The target is a carrier domain-containing protein from Pseudonocardiaceae, possibly a single domain of it. The site is mostly helical, with a nonpolar patch bordered by charged residues, and the binder is an antibody Fv.

Target sequence: MPTPAFDSILLRHLRFAPDGQPLEPDASLRELGLDSMRSVELLFDLEDHYQVTLDEEALNAATFATPRSLYDAVLRAGGSESGALAS

Starting design: VH: EVQLLESGGGLVQPGGSLRLSCGASGFNFRHSEISWVRQAPQKGLEWVSGISGRLGTTNYADSVKGRFTISRDNSRNTVYLQMNSLRAEDTAIYYCAKAMFDERTRRYLKGLGPWGQGTLVTVSS VL: DIVMTQSPDSLAVSLGERATINCKSSQSLFDSGYGKNALAWYQQKPGQPPKVLISWASLRLSGVPDRFSGSGSGTDFTLTINSLQAEDVAVYFCQQSVSAPWTFGQGTRLEIK

Binder residues carry H: for the heavy chain or L: for the light chain, with sequential numbering along each; target residues have no prefix. The nonpolar patch includes M37, V40, L43, F44, L59 and F64. Around it lie basic R15 and R38 and acidic E41, D45, D48 and E56.

All structures and binding changes here come from computation, with nothing measured. Each variant is made from the running best, initially the starting design, and compared with it.

## Variant 1: H:L55R

H:L55R, in CDR-H2, gives a far poorer predicted binder. The leucine rests against S39, L59 and F64, whereas the arginine variant cannot be placed reliably. A long, charged side chain probably suits this largely nonpolar spot badly, and leucine stays.

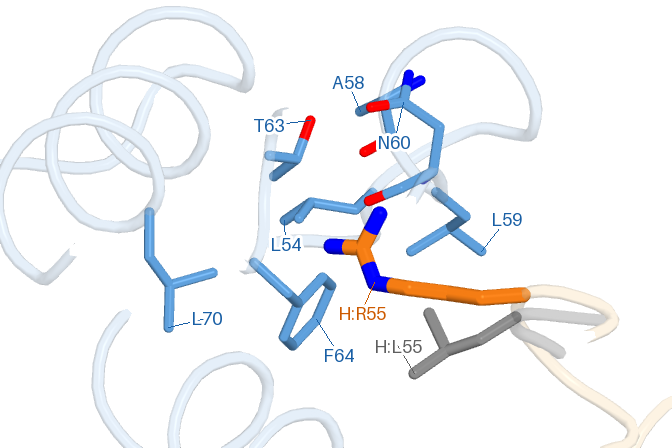
H:L55R laid onto the earlier pose near L59 and F64, with the old side chain gray, the new one orange and target residues blue. Each close-up shows one of several predicted models, with close polar atoms joined by dashes; a bond that most other predictions lack is treated as absent in the text.

## Variant 2: H:R106W

With H:R106W in CDR-H3, the modelled interface deteriorates sharply. Arginine lies against F44 and forms a salt bridge with D48. No dependable pose emerges for tryptophan, so its rigid bulk is only a suspected cause, perhaps together with the lost charge.

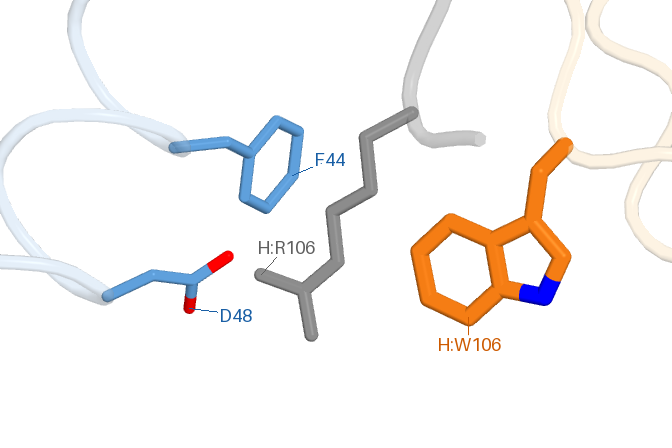
H:R106W overlaid on the earlier pose, beside F44 and D48.

## Variant 3: L:G33W

The CDR-L1 mutation L:G33W comes out far behind in the prediction. Glycine only grazes R12, and the variant's placement is uncertain. The large indole ring may simply not fit between this loop and the target.

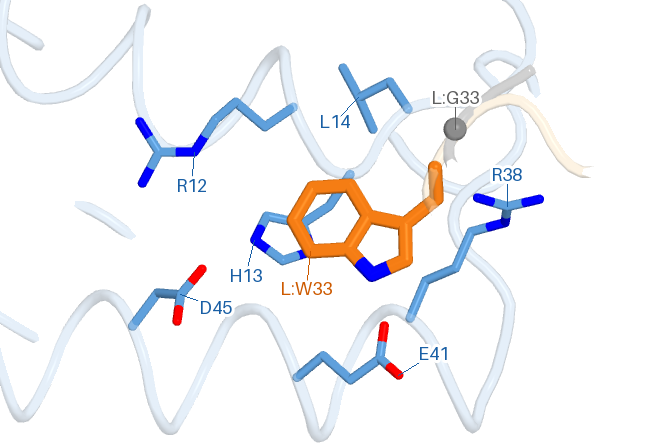
L:G33W superimposed on the earlier pose, near R12, H13, L14 and R38.

## Variant 4: L:S32T

L:S32T, also in CDR-L1, leaves the prediction about level. Serine and threonine both merely brush R15, so the extra methyl group seems to have little to do. Elsewhere H:H31 gains contact with F44, but the starting design remains the running best.

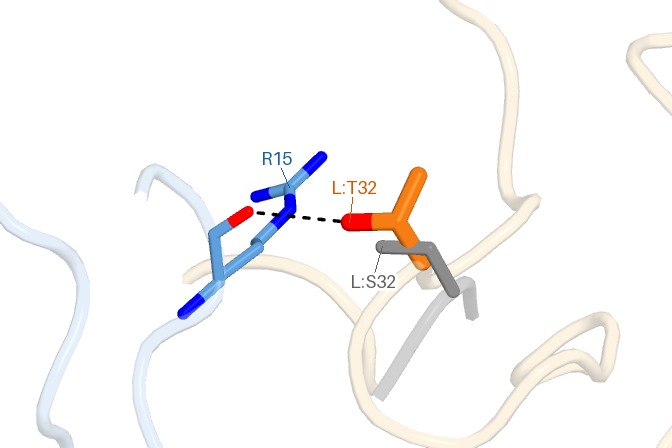
L:S32T beside the target's R15.

## Variant 5: H:R54L

H:R54L, in CDR-H2, makes a far better predicted binder and becomes the running best. Arginine touches L43 and L59 and pairs with E47. Leucine gives up that salt bridge and settles among S39, V40, L59 and F64. Meanwhile H:H31 gains F44 and H:L55 loses L59.

The likely lesson is that covering a nonpolar patch with hydrocarbon can be worth more than a salt bridge, whose partners must shed water to meet.

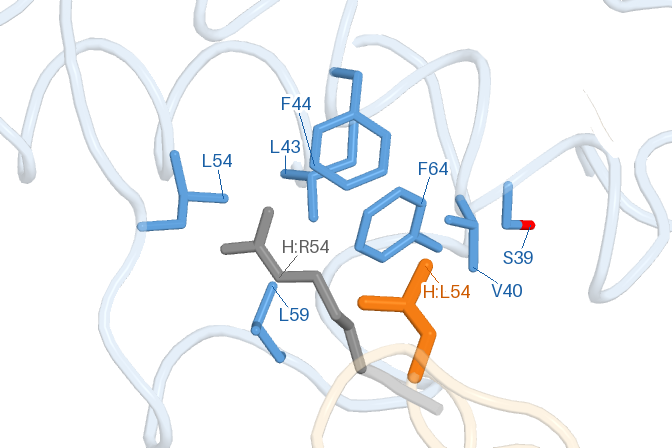
H:R54L among S39, V40, L43, L59 and F64.

## Variant 6: L:G33L

The modelled interface improves with L:G33L in CDR-L1, and the mutation is carried forward. In the running best, glycine scarcely reaches R38; leucine lies against H13, L14, R15 and R38. Nearby, L:D31 switches its salt bridge from R38 to R15. Given the tryptophan result, there appears to be room here for a medium-sized side chain but not a broad, rigid one.

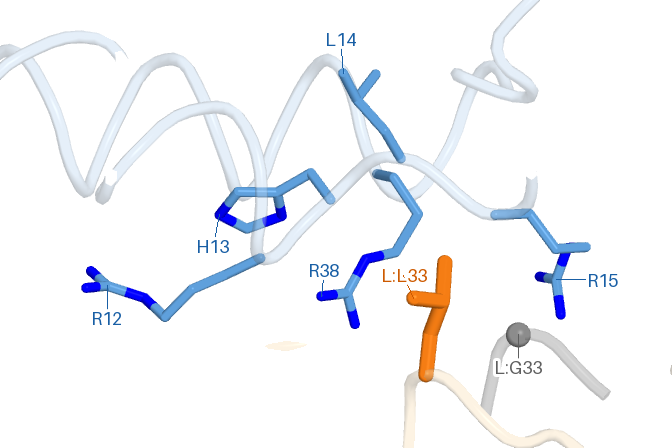
L:G33L with H13, L14, R15 and R38.

## Variant 7: H:Y108N

H:Y108N, in CDR-H3, comes out about even in the prediction and is not kept. Tyrosine covers M37, V40 and E41, and its backbone hydrogen-bonds to E41. Asparagine loses V40 but adds hydrogen bonds to E41 and the M37 backbone, which may offset the reduced packing. Elsewhere, H:R30 and H:H31 gain contacts while L:L33 loses L14.

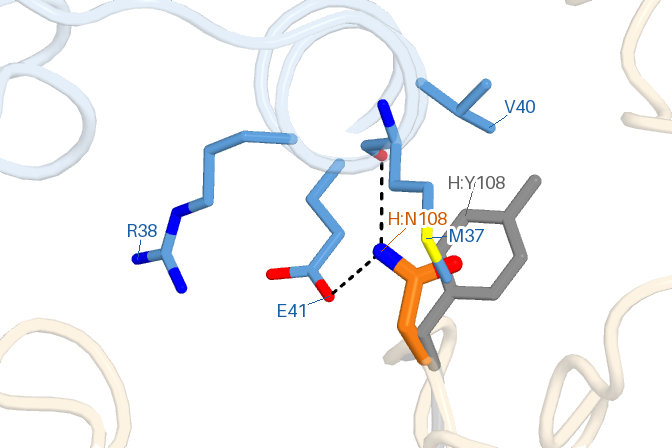
H:Y108N next to M37, V40 and E41.

## Variant 8: H:Y108W

At the same position, H:Y108W comes out ahead in the prediction and joins the running best. Tryptophan keeps tyrosine's contacts and adds a hydrogen bond to the M37 backbone, for which its ring NH is a natural donor. It plausibly gains by offering both the packing of tyrosine and a bond that asparagine makes. In addition, H:H31 reaches V40 and H:R107 pairs with E41, while L:L33 loses H13.

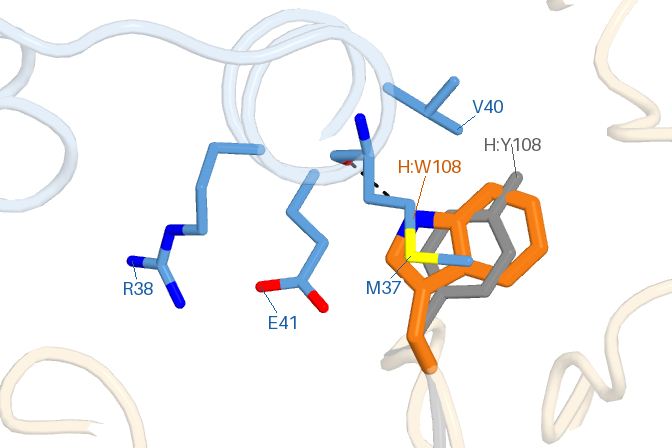
H:Y108W alongside M37, R38, V40 and E41.

## Variant 9: H:T57Q

Predicted binding is essentially unchanged by H:T57Q in CDR-H2. Threonine skims S36, and glutamine hydrogen-bonds to that residue's backbone. Such a bond may only repay the cost of displacing water and ordering a flexible side chain. Threonine stays.

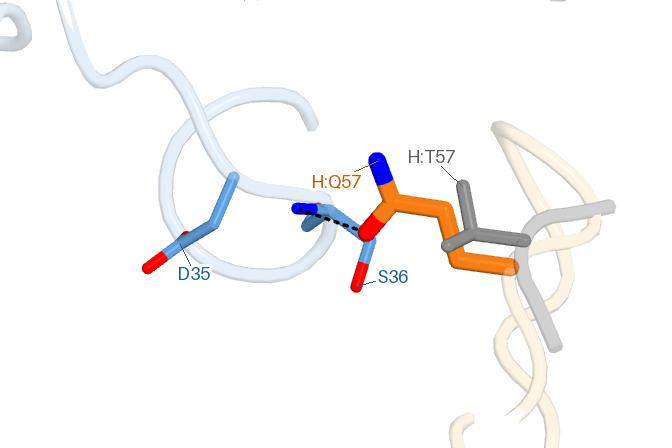
H:T57Q near D35 and S36.

## Variant 10: H:H31W

H:H31W, in CDR-H1, is neither a better nor a poorer predicted binder, so histidine remains. Histidine contacts V40 and F44, while tryptophan meets only F44; H:L55 also trades S39 for N60. A larger ring does not necessarily reach more of the target.

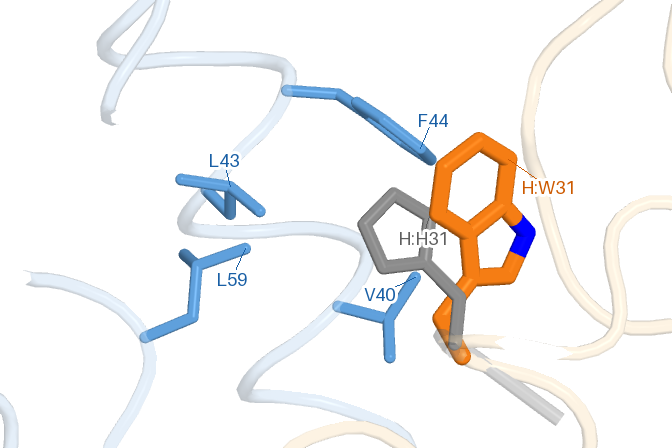
H:H31W with V40, L43 and F44.

## Variant 11: H:R106K

The modelled interface holds roughly steady under H:R106K in CDR-H3, and arginine is retained. Lysine still leans on F44 but lacks the salt bridge to D48, which therefore looks dispensable. Read beside the tryptophan variant, this suggests that a flexible, positive side chain suits the position.

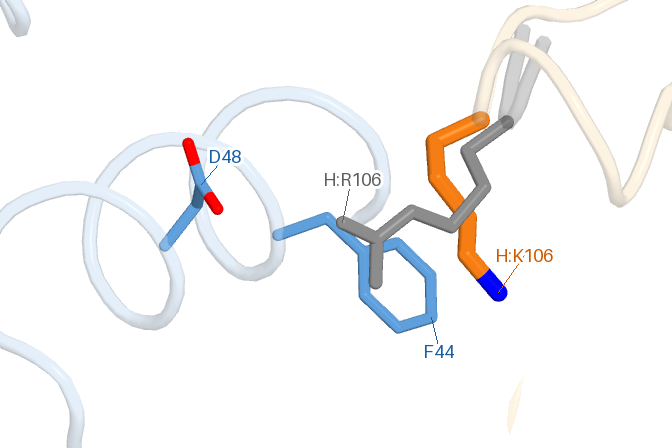
H:R106K beside F44 and D48.

## Variant 12: H:E33Y

H:E33Y, in CDR-H1, falls far behind in the prediction. Glutamate hydrogen-bonds to S36 and sits against M37. The tyrosine variant has no trustworthy pose, so its contacts cannot explain the loss, though crowding by the ring is one possibility.

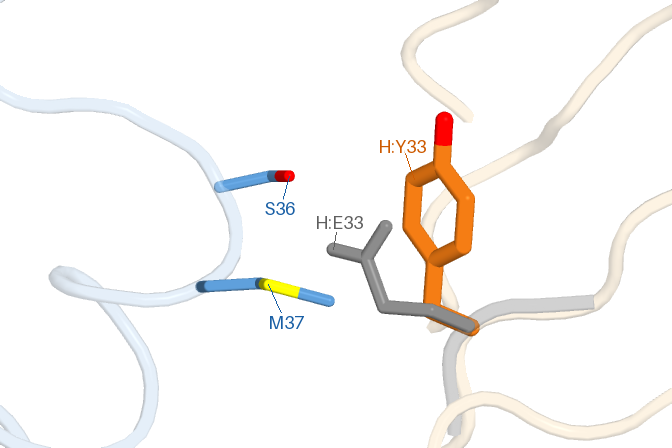
H:E33Y laid onto the earlier pose, with S36 and M37.

## Variant 13: H:W108L

H:W108L, in CDR-H3, yields a poorer predicted binder, and tryptophan stays. Leucine keeps the M37 contact and the bond from its own backbone to E41, but loses the packing against V40 and E41 and the hydrogen bond to M37. Other links go too: H:E33 to S36, H:L54 to F64 and the H:R107 salt bridge to E41. Nonpolar character alone seems insufficient, since leucine has neither a ring's breadth nor asparagine's polar groups.

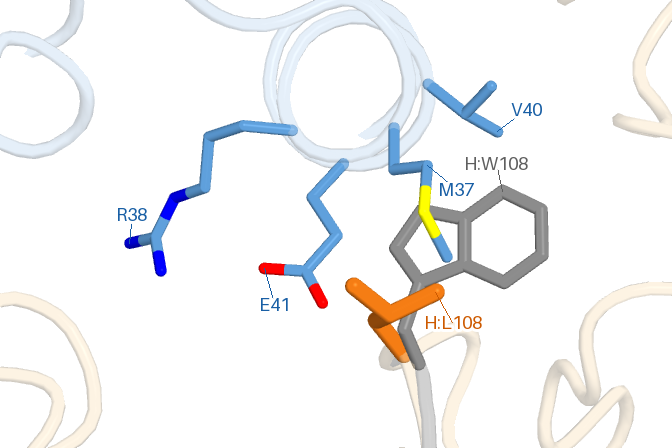
H:W108L near M37, V40 and E41.

## Variant 14: L:L33D

With L:L33D in CDR-L1, the modelled interface deteriorates, so leucine is kept. Aspartate forms salt bridges with R15 and R38 but gives up leucine's contact with L14. The bridges from L:D31 to R15 and from H:R107 to E41 also disappear. The new charge may compete with its neighbour for R15, leaving too little gain to cover the lost nonpolar contact.

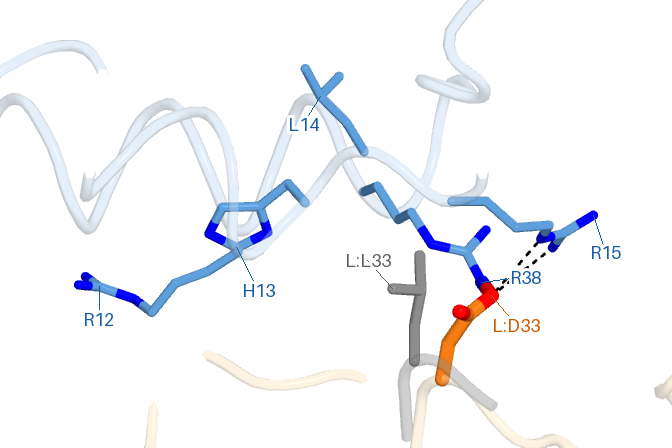
L:L33D among L14, R15 and R38.

## Variant 15: L:Y34E

L:Y34E, in CDR-L1, roughly ties with the running best in the prediction and is not adopted. Tyrosine lies along R38 and E41 and hydrogen-bonds to the latter. Glutamate pairs with R38 but brings a negative charge close to E41, so attraction and repulsion may cancel. New contacts from L:L33 to H13 and L:W102 to M37 could also compensate.

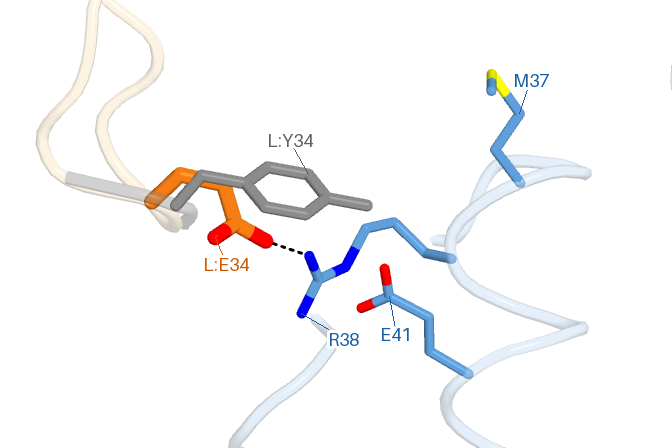
L:Y34E with M37, R38 and E41.

## Variant 16: H:L54Q

H:L54Q, in CDR-H2, is a much poorer predicted binder. In the running best, leucine nestles among S39, V40, L43, L59 and F64; with glutamine, no convincing arrangement is found. As with arginine, a polar side chain probably matches this surface poorly.

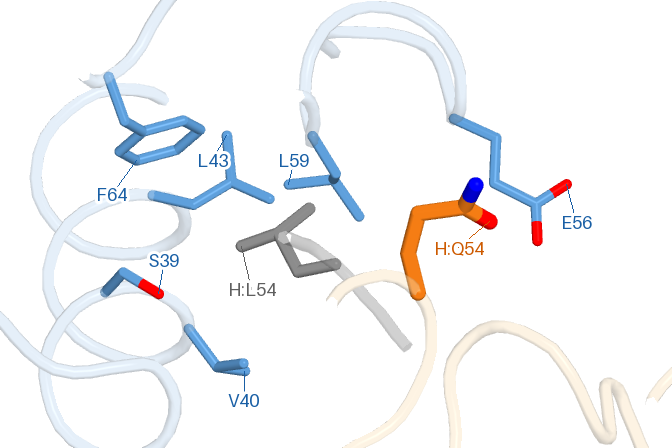
H:L54Q overlaid on the earlier pose, among V40, L43, L59 and F64.

## What the target favors

The overall best design carries H:R54L, L:G33L and H:Y108W. It is a far better predicted binder than the start, and its interface is modelled with confidence.

Final design: VH: EVQLLESGGGLVQPGGSLRLSCGASGFNFRHSEISWVRQAPQKGLEWVSGISGLLGTTNYADSVKGRFTISRDNSRNTVYLQMNSLRAEDTAIYYCAKAMFDERTRRWLKGLGPWGQGTLVTVSS VL: DIVMTQSPDSLAVSLGERATINCKSSQSLFDSLYGKNALAWYQQKPGQPPKVLISWASLRLSGVPDRFSGSGSGTDFTLTINSLQAEDVAVYFCQQSVSAPWTFGQGTRLEIK

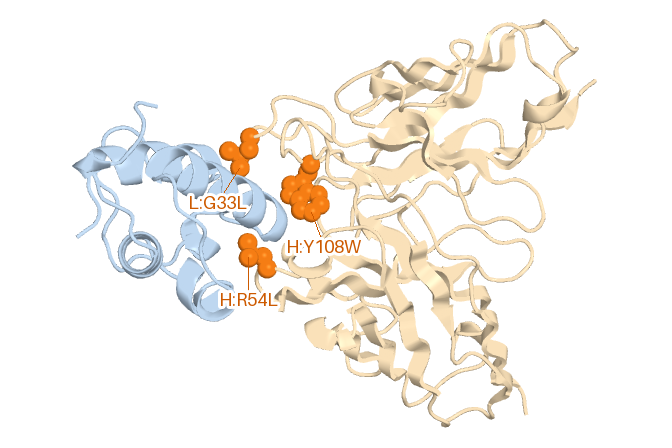
The whole final complex, with the target pale blue, the binder pale orange and side chains that differ from the start as orange spheres.

The predictions favor leucines at H:54 and H:55, which together cover the patch around V40, L43, L59 and F64. At H:108 they prefer tryptophan, which spans M37, V40 and E41 while also hydrogen-bonding to the target's backbone. At L:33 they favor a medium-sized nonpolar side chain against L14, R15 and R38.

Around these, they support keeping glutamate at H:33 and a flexible, positive residue at H:106. Salt bridges from H:R30, H:R107 and L:D31 complete the modelled rim, though no variant tests those residues directly. H:31, H:57, L:32 and L:34 each tolerate the one substitution tried, without gain.

The predictions weigh against polar or charged side chains at H:54, arginine at H:55, and bulky aromatics at H:33, H:106 and L:33. They also disfavor giving up nonpolar packing at H:54 or L:33 for the sake of a salt bridge.